The starting design is a 65-residue minibinder that lays its first and third helices against a glycosyltransferase from Megamimivirinae.

Target sequence: MIFVLLYNNKMTQNTTHKIAVVMKTHIWNNDIELFSKKINNESFSNGIKFFILLHDESGNLINQIDNSLKNIVLTFTEKDIQNLYPTGFYSMWLSNHWILMWFFQKYGDKYDYIWSVEYDVRISGESNLLWNCDDNSDFLFVRGNYINPKNKYNNHYVGNNLDENNKYHGYLQLARYSKKSLEYLNECYNNGNNGQDELITFSLLNKSGLSMSKNFLQKLVRGTWTWQEIYSASNRKIYNYLQKKNILAIFHPIK

Starting binder: MFKSLEEFLDEFFRRFGDIEEFTEEDMEDLFELLRELIQMDFFTDPEERNLFIAAMIFTALRGWR

Co-folded model of the target and the binder:
């Protein structure tokens, strides 16, 4: 009894990590706003910093966002991302990972962990149970694996300065990065590593020797975890049920 | 027979929500339950029903991949 209580007290002290959650979006609608308000309320109540990284070339998209959320919105343009590293920019959709690095360079030094979330991810239940998880891996992700170098259809996964036999690819719609992992990536990109976001991020982190794990997040997936929008309505039906029951689960896509 | 999609999901998660490794019997039970969904009128579009059934199979077997 006493040993368990002392051990549990040590475990609760580990929850004092400084955590940021950043949601990336280039669009705004009522569903994204409702989700953002949910996450904002839950993160505020638990001392977690939530930010909305808004791609807003015109300066007009921010006007669609409810006033209660404007103080957590950080706007950026393609030019902000384009000039971040020496090798240059592929495109906004292929270099999505540099949006997180833009945030990290400007604001990220004070956080022990940063969660990156795409606008079409949904989280049922209490999201603080996700953000404050008891896994200390440097990189948490949902899905990923080594790329078979003999697969002739592998040519749309482009990376440079990578060992062809150790390329790793995964999904970045929801992921957590330790400060160490972001510092490592920052150094790699400053040294000229570049490529398609899902390939280069995973391959560099796999090569780094830092810890990577999908075990925690993959167990929370309900519905499909896919790029195909045709599953959005099905995922939403399952999400609505689990949210009503206050059960922690993760979903992608829900549009 | 279920009267709502919520009743179906209640039974689905009651039977399969905590299963990590499906036995042959568990698989038979899963497909039997999913067949009941085919008989119900929760979906006006058969393609939407089929996508939902696929999402439910994926939910049940989430640790398989």
């Amino acid at each position: 009894m006493i040993f368990v209580l002392l051990y549990n007290n040590k475990m609760t002290q580990n929850t004092t990590h400084k955590i940021a959650v950043v949601m990336k979006t280039h669009i705004w609608n009522n569903d994204i706003e409702l989700f953002s308000k949910k996450i904002n309320n839950e993160s505020f109540s638990n001392g977690i910093k939530f930010f909305i990284l808004l791609h807003d070339e015109s300066g007009n998209l921010i006007n669609q966002i409810d006033n209660s959320l404007k103080n957590i919105v950080l706007t950026f343009t393609e030019k902000d991302i384009q000039n971040l590293y020496p090798t240059g920019f592929y495109s906004m959709w292929l270099s999505n990972h540099w949006i997180l690095m833009w945030f990290f360079q400007k604001y990220g030094d004070k956080y022990d962990y940063i969660w990156s979330v795409e606008y079409d991810v949904r989280i049922s239940g209490e999201s603080n149970l996700l953000w404050n998880c008891d896994d200390n891996s440097d990189f948490l992700f949902v899905r990923g694996n080594y790329i078979n170098p003999k697969n002739k259809y592998n040519n749309h996964y482009v990376g440079n300065n990578l060992d062809e036999n150790n390329k790793y690819h995964g999904y970045l719609q929801l992921a957590r990065y330790s400060k160490k992992s972001l510092e490592y990536l920052n150094e790699c990109y400053n040294n000229g590593n570049n490529g398609q976001d899902e390939l280069i991020t995973f391959s560099l982190l796999n090569k780094s020797g830092l810890s990577m794990s999908k075990n925690f997040l993959q167990k929370l997936v309900r519905g499909t975890w896919t790029w195909q929008e045709i599953y959005s309505a099905s995922n939403r039906k399952i999400y609505n049920y689990l949210q009503k029951k206050n059960i922690l689960a993760i979903f992608h896509p829900i549009k | 027979m279920f009267k709502s999609l919520e009743e179906f999901l209640d039974e689905f998660f009651r039977r399969f929500g905590d299963i990590e490794e499906f036995t042959e019997e568990d698989m038979e039970d899963l497909f039997e339950l999913l067949r009941e969904l085919i008989q119900m009128d929760f979906f006006t579009d058969p393609e939407e029903r089929n996508l939902f059934i696929a999402a439910m199979i994926f939910t049940a077997l989430r640790g398989w991949r």

Binder residues run from 1 to 65, and every higher number below belongs to the target. On helix 1, Glu6, Leu9, Asp10 and Phe13 gather around target Tyr241. Helix 3 runs from target Lys237, past Ser234 and Ile238, to the target loop carrying Arg222, Gly223 and Thr224. All structures and outcomes here are predictions, with no binding experiment behind them. Each mutant is compared with the parent, the best design so far.

The first mutant is Leu9Tyr + Ala55Tyr + Phe58Ala. In the parent, Leu9 rests on target Tyr241 and Phe58 on Thr224, while Ala55 grazes a patch including Gly223, Asn235 and Ile238. The combination is predicted to be very harmful, and the binder cannot be placed reliably. A tyrosine may not fit where Ala55 faces the target so closely, but the mutations cannot be judged separately.

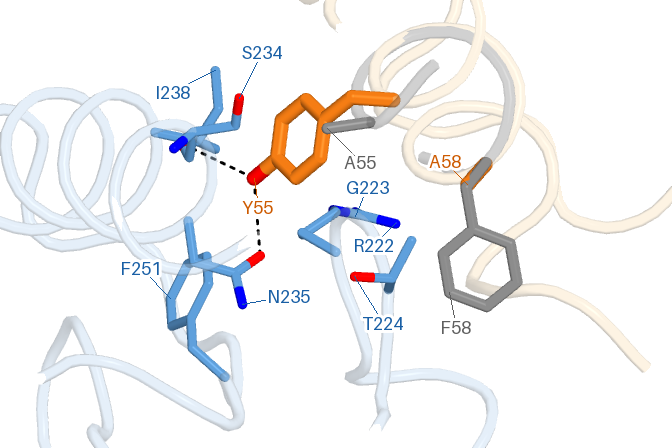
Ala55Tyr and Phe58Ala near target Gly223, Thr224, Asn235 and Ile238, with old side chains gray, new ones orange and target residues blue. Each close-up shows one of several predicted models, with close polar atoms joined by dashes; the text follows the consensus of the predictions, so the two can differ.

Phe13Val replaces a ring that lies against target Tyr241 and Leu242. This is predicted to be strongly harmful. Valine still reaches Tyr241 but loses Leu242, and binder Asp10 stops packing against Tyr241. The large ring probably both covers this hydrophobic patch and helps seat its neighbours.

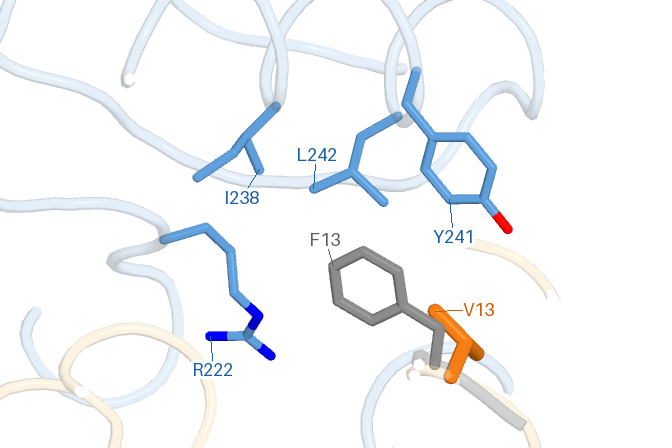
Phe13Val beside target Arg222, Ile238, Tyr241 and Leu242.

Next comes Ala54Met + Thr59Val + Arg62Gln. Ala54 just brushes target Tyr231, Thr59 leans on Arg222 and hydrogen-bonds to the Gly223 backbone, and Arg62 lies against Arg222 despite their like charges. Together the mutations are predicted to be harmful. Met54 adds little contact, Val59 packs without the hydrogen bond, and Gln62 touches Val221 and bonds to the Gly223 backbone. Losing the hydroxyl at 59 is one possible cost, though it is not tested alone.

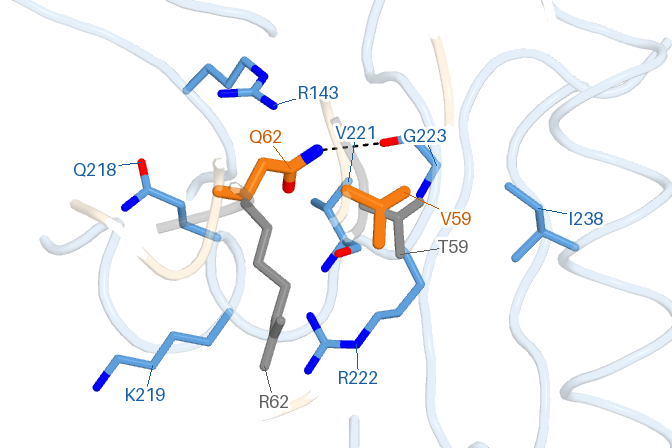
Arg62Gln and Thr59Val beside target Val221, Arg222 and Gly223.

Ala54Gln changes only the small residue at the edge of target Tyr231. It is predicted to be harmful. Glutamine both packs against Tyr231 and hydrogen-bonds to it, so the contacts do not explain the result. An added contact need not mean a better design.

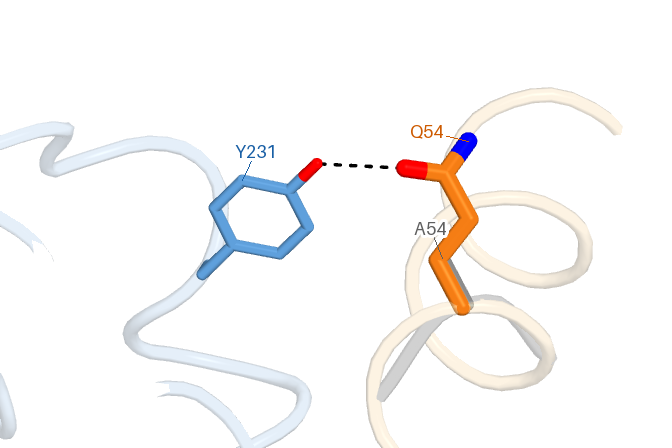
Ala54Gln next to target Tyr231.

Glu48Leu exchanges the helix 3 acid that forms a salt bridge with target Lys237. The prediction is that this is very harmful. Leucine only skims Ser234 and cannot pair with the lysine, which suggests that the charge pair is an important anchor.

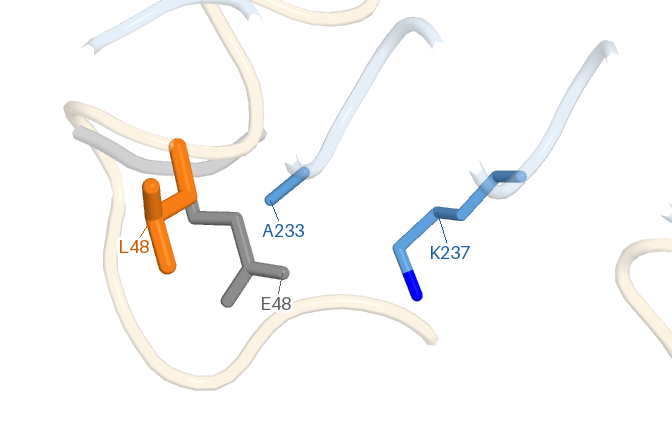
Glu48Leu near target Ala233 and Lys237.

Asp10His + Met56Ile + Thr59Leu involves both contacting helices. Asp10 hydrogen-bonds to target Tyr241 and pairs with Lys245, Met56 sits on Ile238, and Thr59 holds the loop at Arg222 and Gly223. This mutant is predicted to be severely harmful, and no dependable bound arrangement emerges. It removes a charge and a hydroxyl and swaps a flexible side chain for a branched one, and any of these could matter.

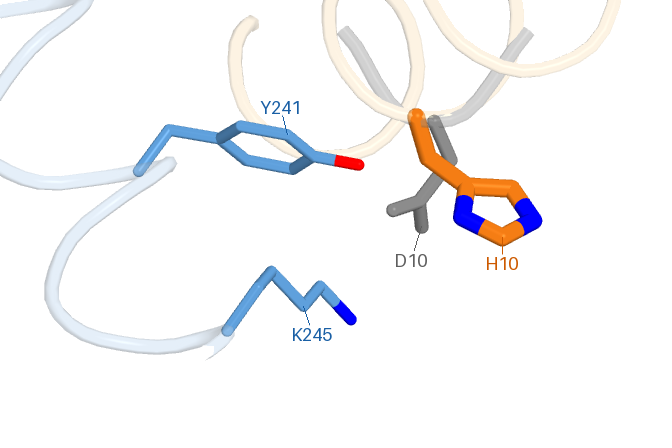
Asp10His, laid onto the parent's pose, with target Tyr241 and Lys245.

In Glu47Arg + Phe58His + Arg65Leu, the original Glu47 has no lasting target partner, Phe58 rests on Thr224, and Arg65 hardly reaches Arg143. The set is predicted to be helpful and becomes the parent. Arg47 stays free of steady contact, His58 keeps the packing against Thr224, and Leu65 makes a backbone hydrogen bond with Arg143. Removing a positive charge near Arg143 may help, but no single mutation can take the credit.

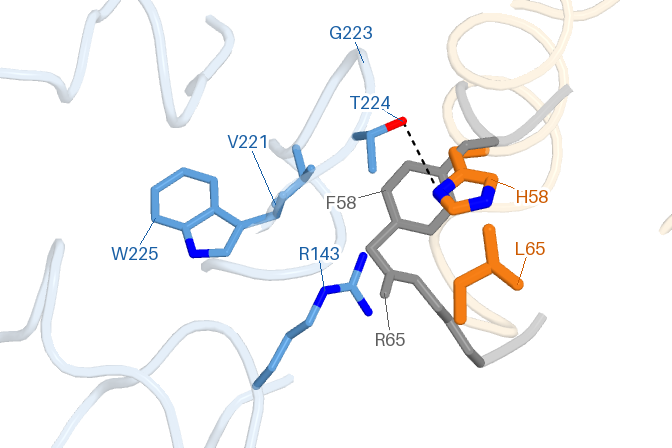
Phe58His and Arg65Leu with target Arg143, Thr224 and Trp225.

Gly63Phe puts a ring in the binder's terminal loop, where glycine only grazes target Gln218. This is predicted to be helpful, and it is carried forward. Phe63 settles against Lys219. A lysine has a long hydrocarbon stem beneath its charge, and the ring probably benefits from covering it.

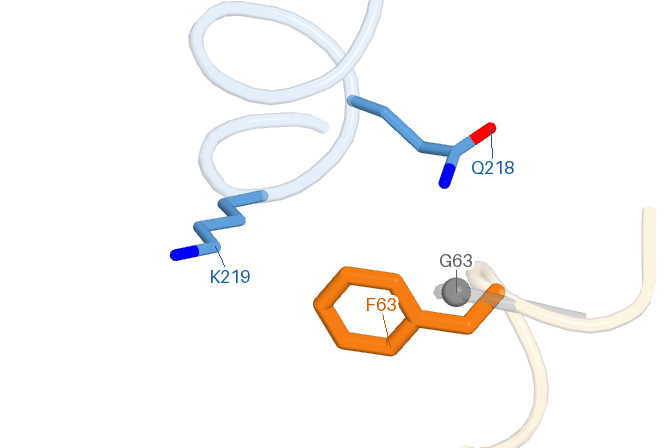
Gly63Phe beside target Gln218 and Lys219.

Leu9Tyr + Thr59His + Phe63Tyr alters the residues touching target Tyr241, the Arg222 loop and Lys219, respectively. The result is predicted to be very harmful, with no trustworthy placement from which to read contacts. Leu9Tyr is shared with the first mutant, which casts suspicion on it, but a bulky histidine at 59 could also be responsible.

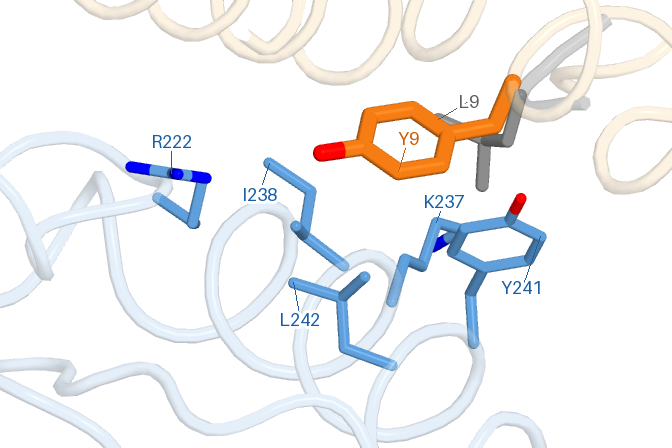
Leu9Tyr among target Lys237, Ile238, Tyr241 and Leu242.

Leu9Ile keeps the size of the side chain on target Tyr241 and moves its branch point toward the backbone. It is predicted to be harmful. Ile9 still meets Tyr241, and binder Phe13 gains Ile238, but Phe52 loses Ile238 and Arg62 loses the hydrogen bond it makes to the Lys219 backbone in the parent. The shape at position 9 seems to affect how the whole binder sits.

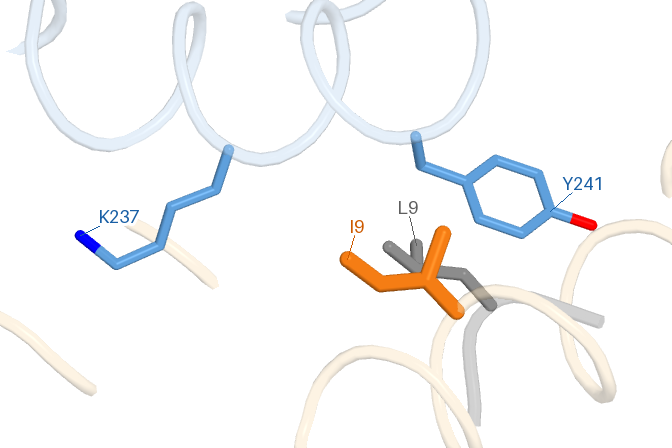
Leu9Ile with target Lys237 and Tyr241.

Phe13Arg replaces the ring that, in the current parent, touches target Arg222, Tyr241 and Leu242. The change is predicted to be highly harmful, leaving the binder's position uncertain. A positive charge likely suits neither the hydrophobic patch nor nearby Arg222. Taken with Phe13Val, this suggests that the site needs both bulk and nonpolar character.

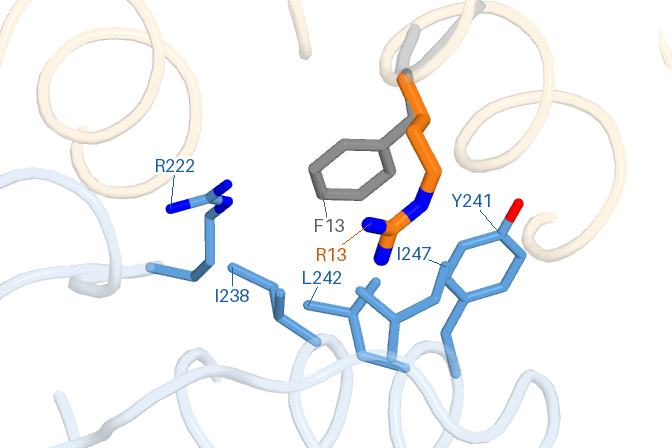
Phe13Arg, laid onto the parent's pose, among target Arg222, Ile238, Tyr241 and Leu242.

Thr59Ser removes a methyl group from the residue that leans on target Arg222 and bonds to the Gly223 backbone. Predicted to be helpful, it joins the parent. Serine keeps those interactions and adds a backbone hydrogen bond with Arg222. Elsewhere, binder Gly17 also gains a backbone hydrogen bond with Arg222, Phe13 reaches Ile238, and Arg62 packs against Lys219. A smaller side chain that retains its hydroxyl may let the binder settle closer, which fits the poorer showing of the combinations carrying valine, leucine or histidine here.

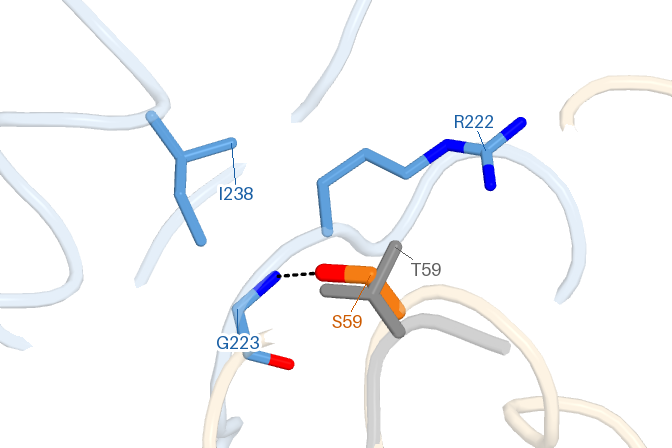
Thr59Ser beside target Arg222, Gly223 and Ile238.

The next mutant is Leu9Tyr + Glu48Lys + Arg62Tyr. Leu9 contacts target Tyr241, Glu48 pairs with Lys237, and Arg62 lies along Lys219 and Arg222 while bonding to the Lys219 backbone. These mutations are predicted to be very harmful, and the complex has no convincing geometry. Lys48 would turn an attraction to Lys237 into repulsion, although either tyrosine may add to the damage.

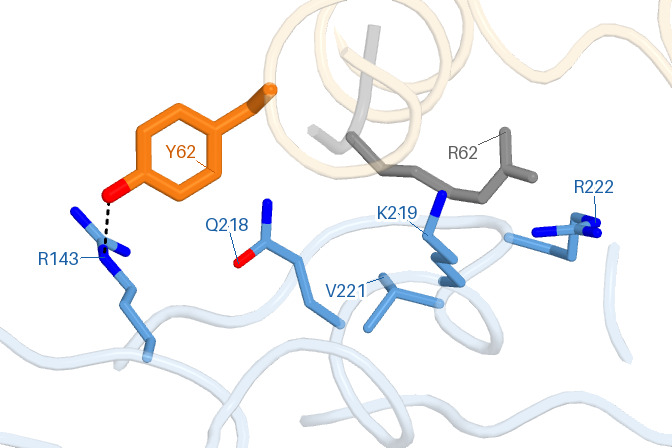
Arg62Tyr near target Gln218, Lys219, Val221 and Arg222.

Glu36Arg reverses a charge on helix 2, at a position with no stable target contact. It is predicted to be harmless but brings no gain, so the parent stays. Arg36 finds no steady partner either, which probably explains the indifference.

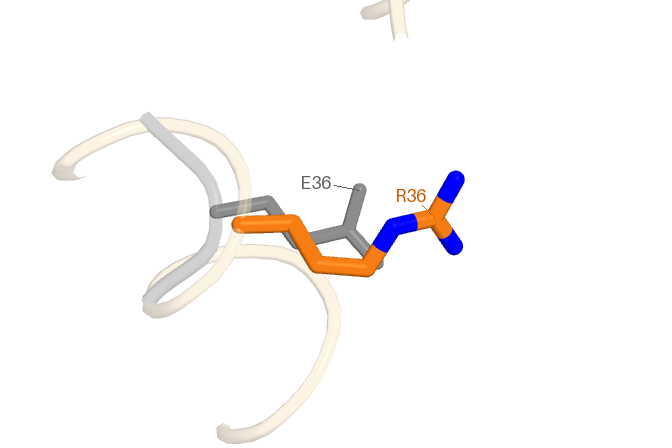
Glu36Arg, with no target residue close enough to draw.

Phe52Leu changes a ring lying across target Ser234, Lys237 and Ile238. This mutation is predicted to be harmful. Leucine retains Ser234, including a backbone hydrogen bond, and Ile238, but it loses Lys237, and binder Met56 comes away from Ile238. The broader ring apparently spans this surface better.

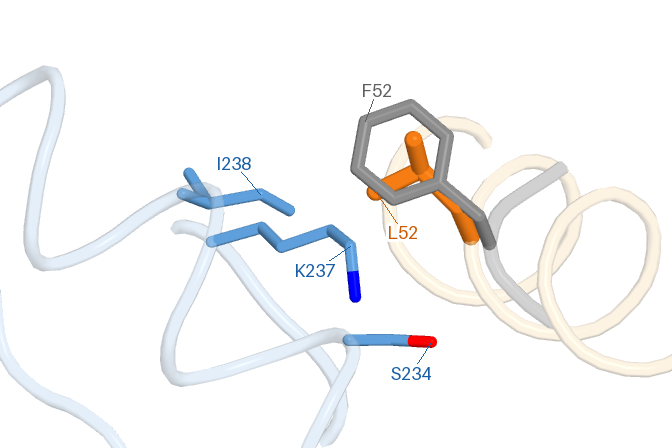
Phe52Leu against target Ser234, Lys237 and Ile238.

The best design overall carries Glu47Arg + Phe58His + Thr59Ser + Gly63Phe + Arg65Leu. It is predicted to be far better than the start, and its interface is modelled with confidence.

Final binder: MFKSLEEFLDEFFRRFGDIEEFTEEDMEDLFELLRELIQMDFFTDPRERNLFIAAMIHSALRFWL

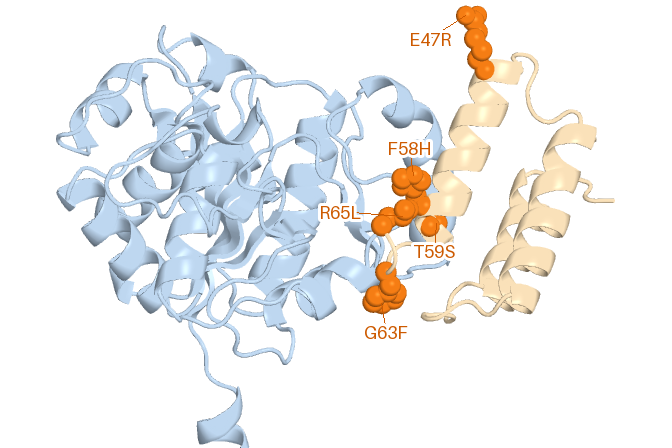
The final complex, with the target pale blue, the binder pale orange and the side chains that differ from the start as orange spheres.

For this target, the predictions favor a closely fitted hydrophobic centre: leucine at binder position 9 and phenylalanine at 13 and 52, covering target Ile238, Tyr241 and Leu242. Around it, acids meet the target's lysines. Glu48 against Lys237 has the clearest support, while Glu6 and Asp10 pair with Lys244 and Lys245 in the model. At the Arg222 loop, the predictions favor a small hydroxyl-bearing residue at 59, with a phenylalanine at 63 lying on Gln218 and Lys219 nearby.

They disfavor shrinking the rings at 13 and 52, placing a positive charge at 13, removing the acid at 48, or reshaping Leu9. Ala54 is best left small, and bulky residues at 55 and 59 deserve caution, though that warning rests only on combined mutations.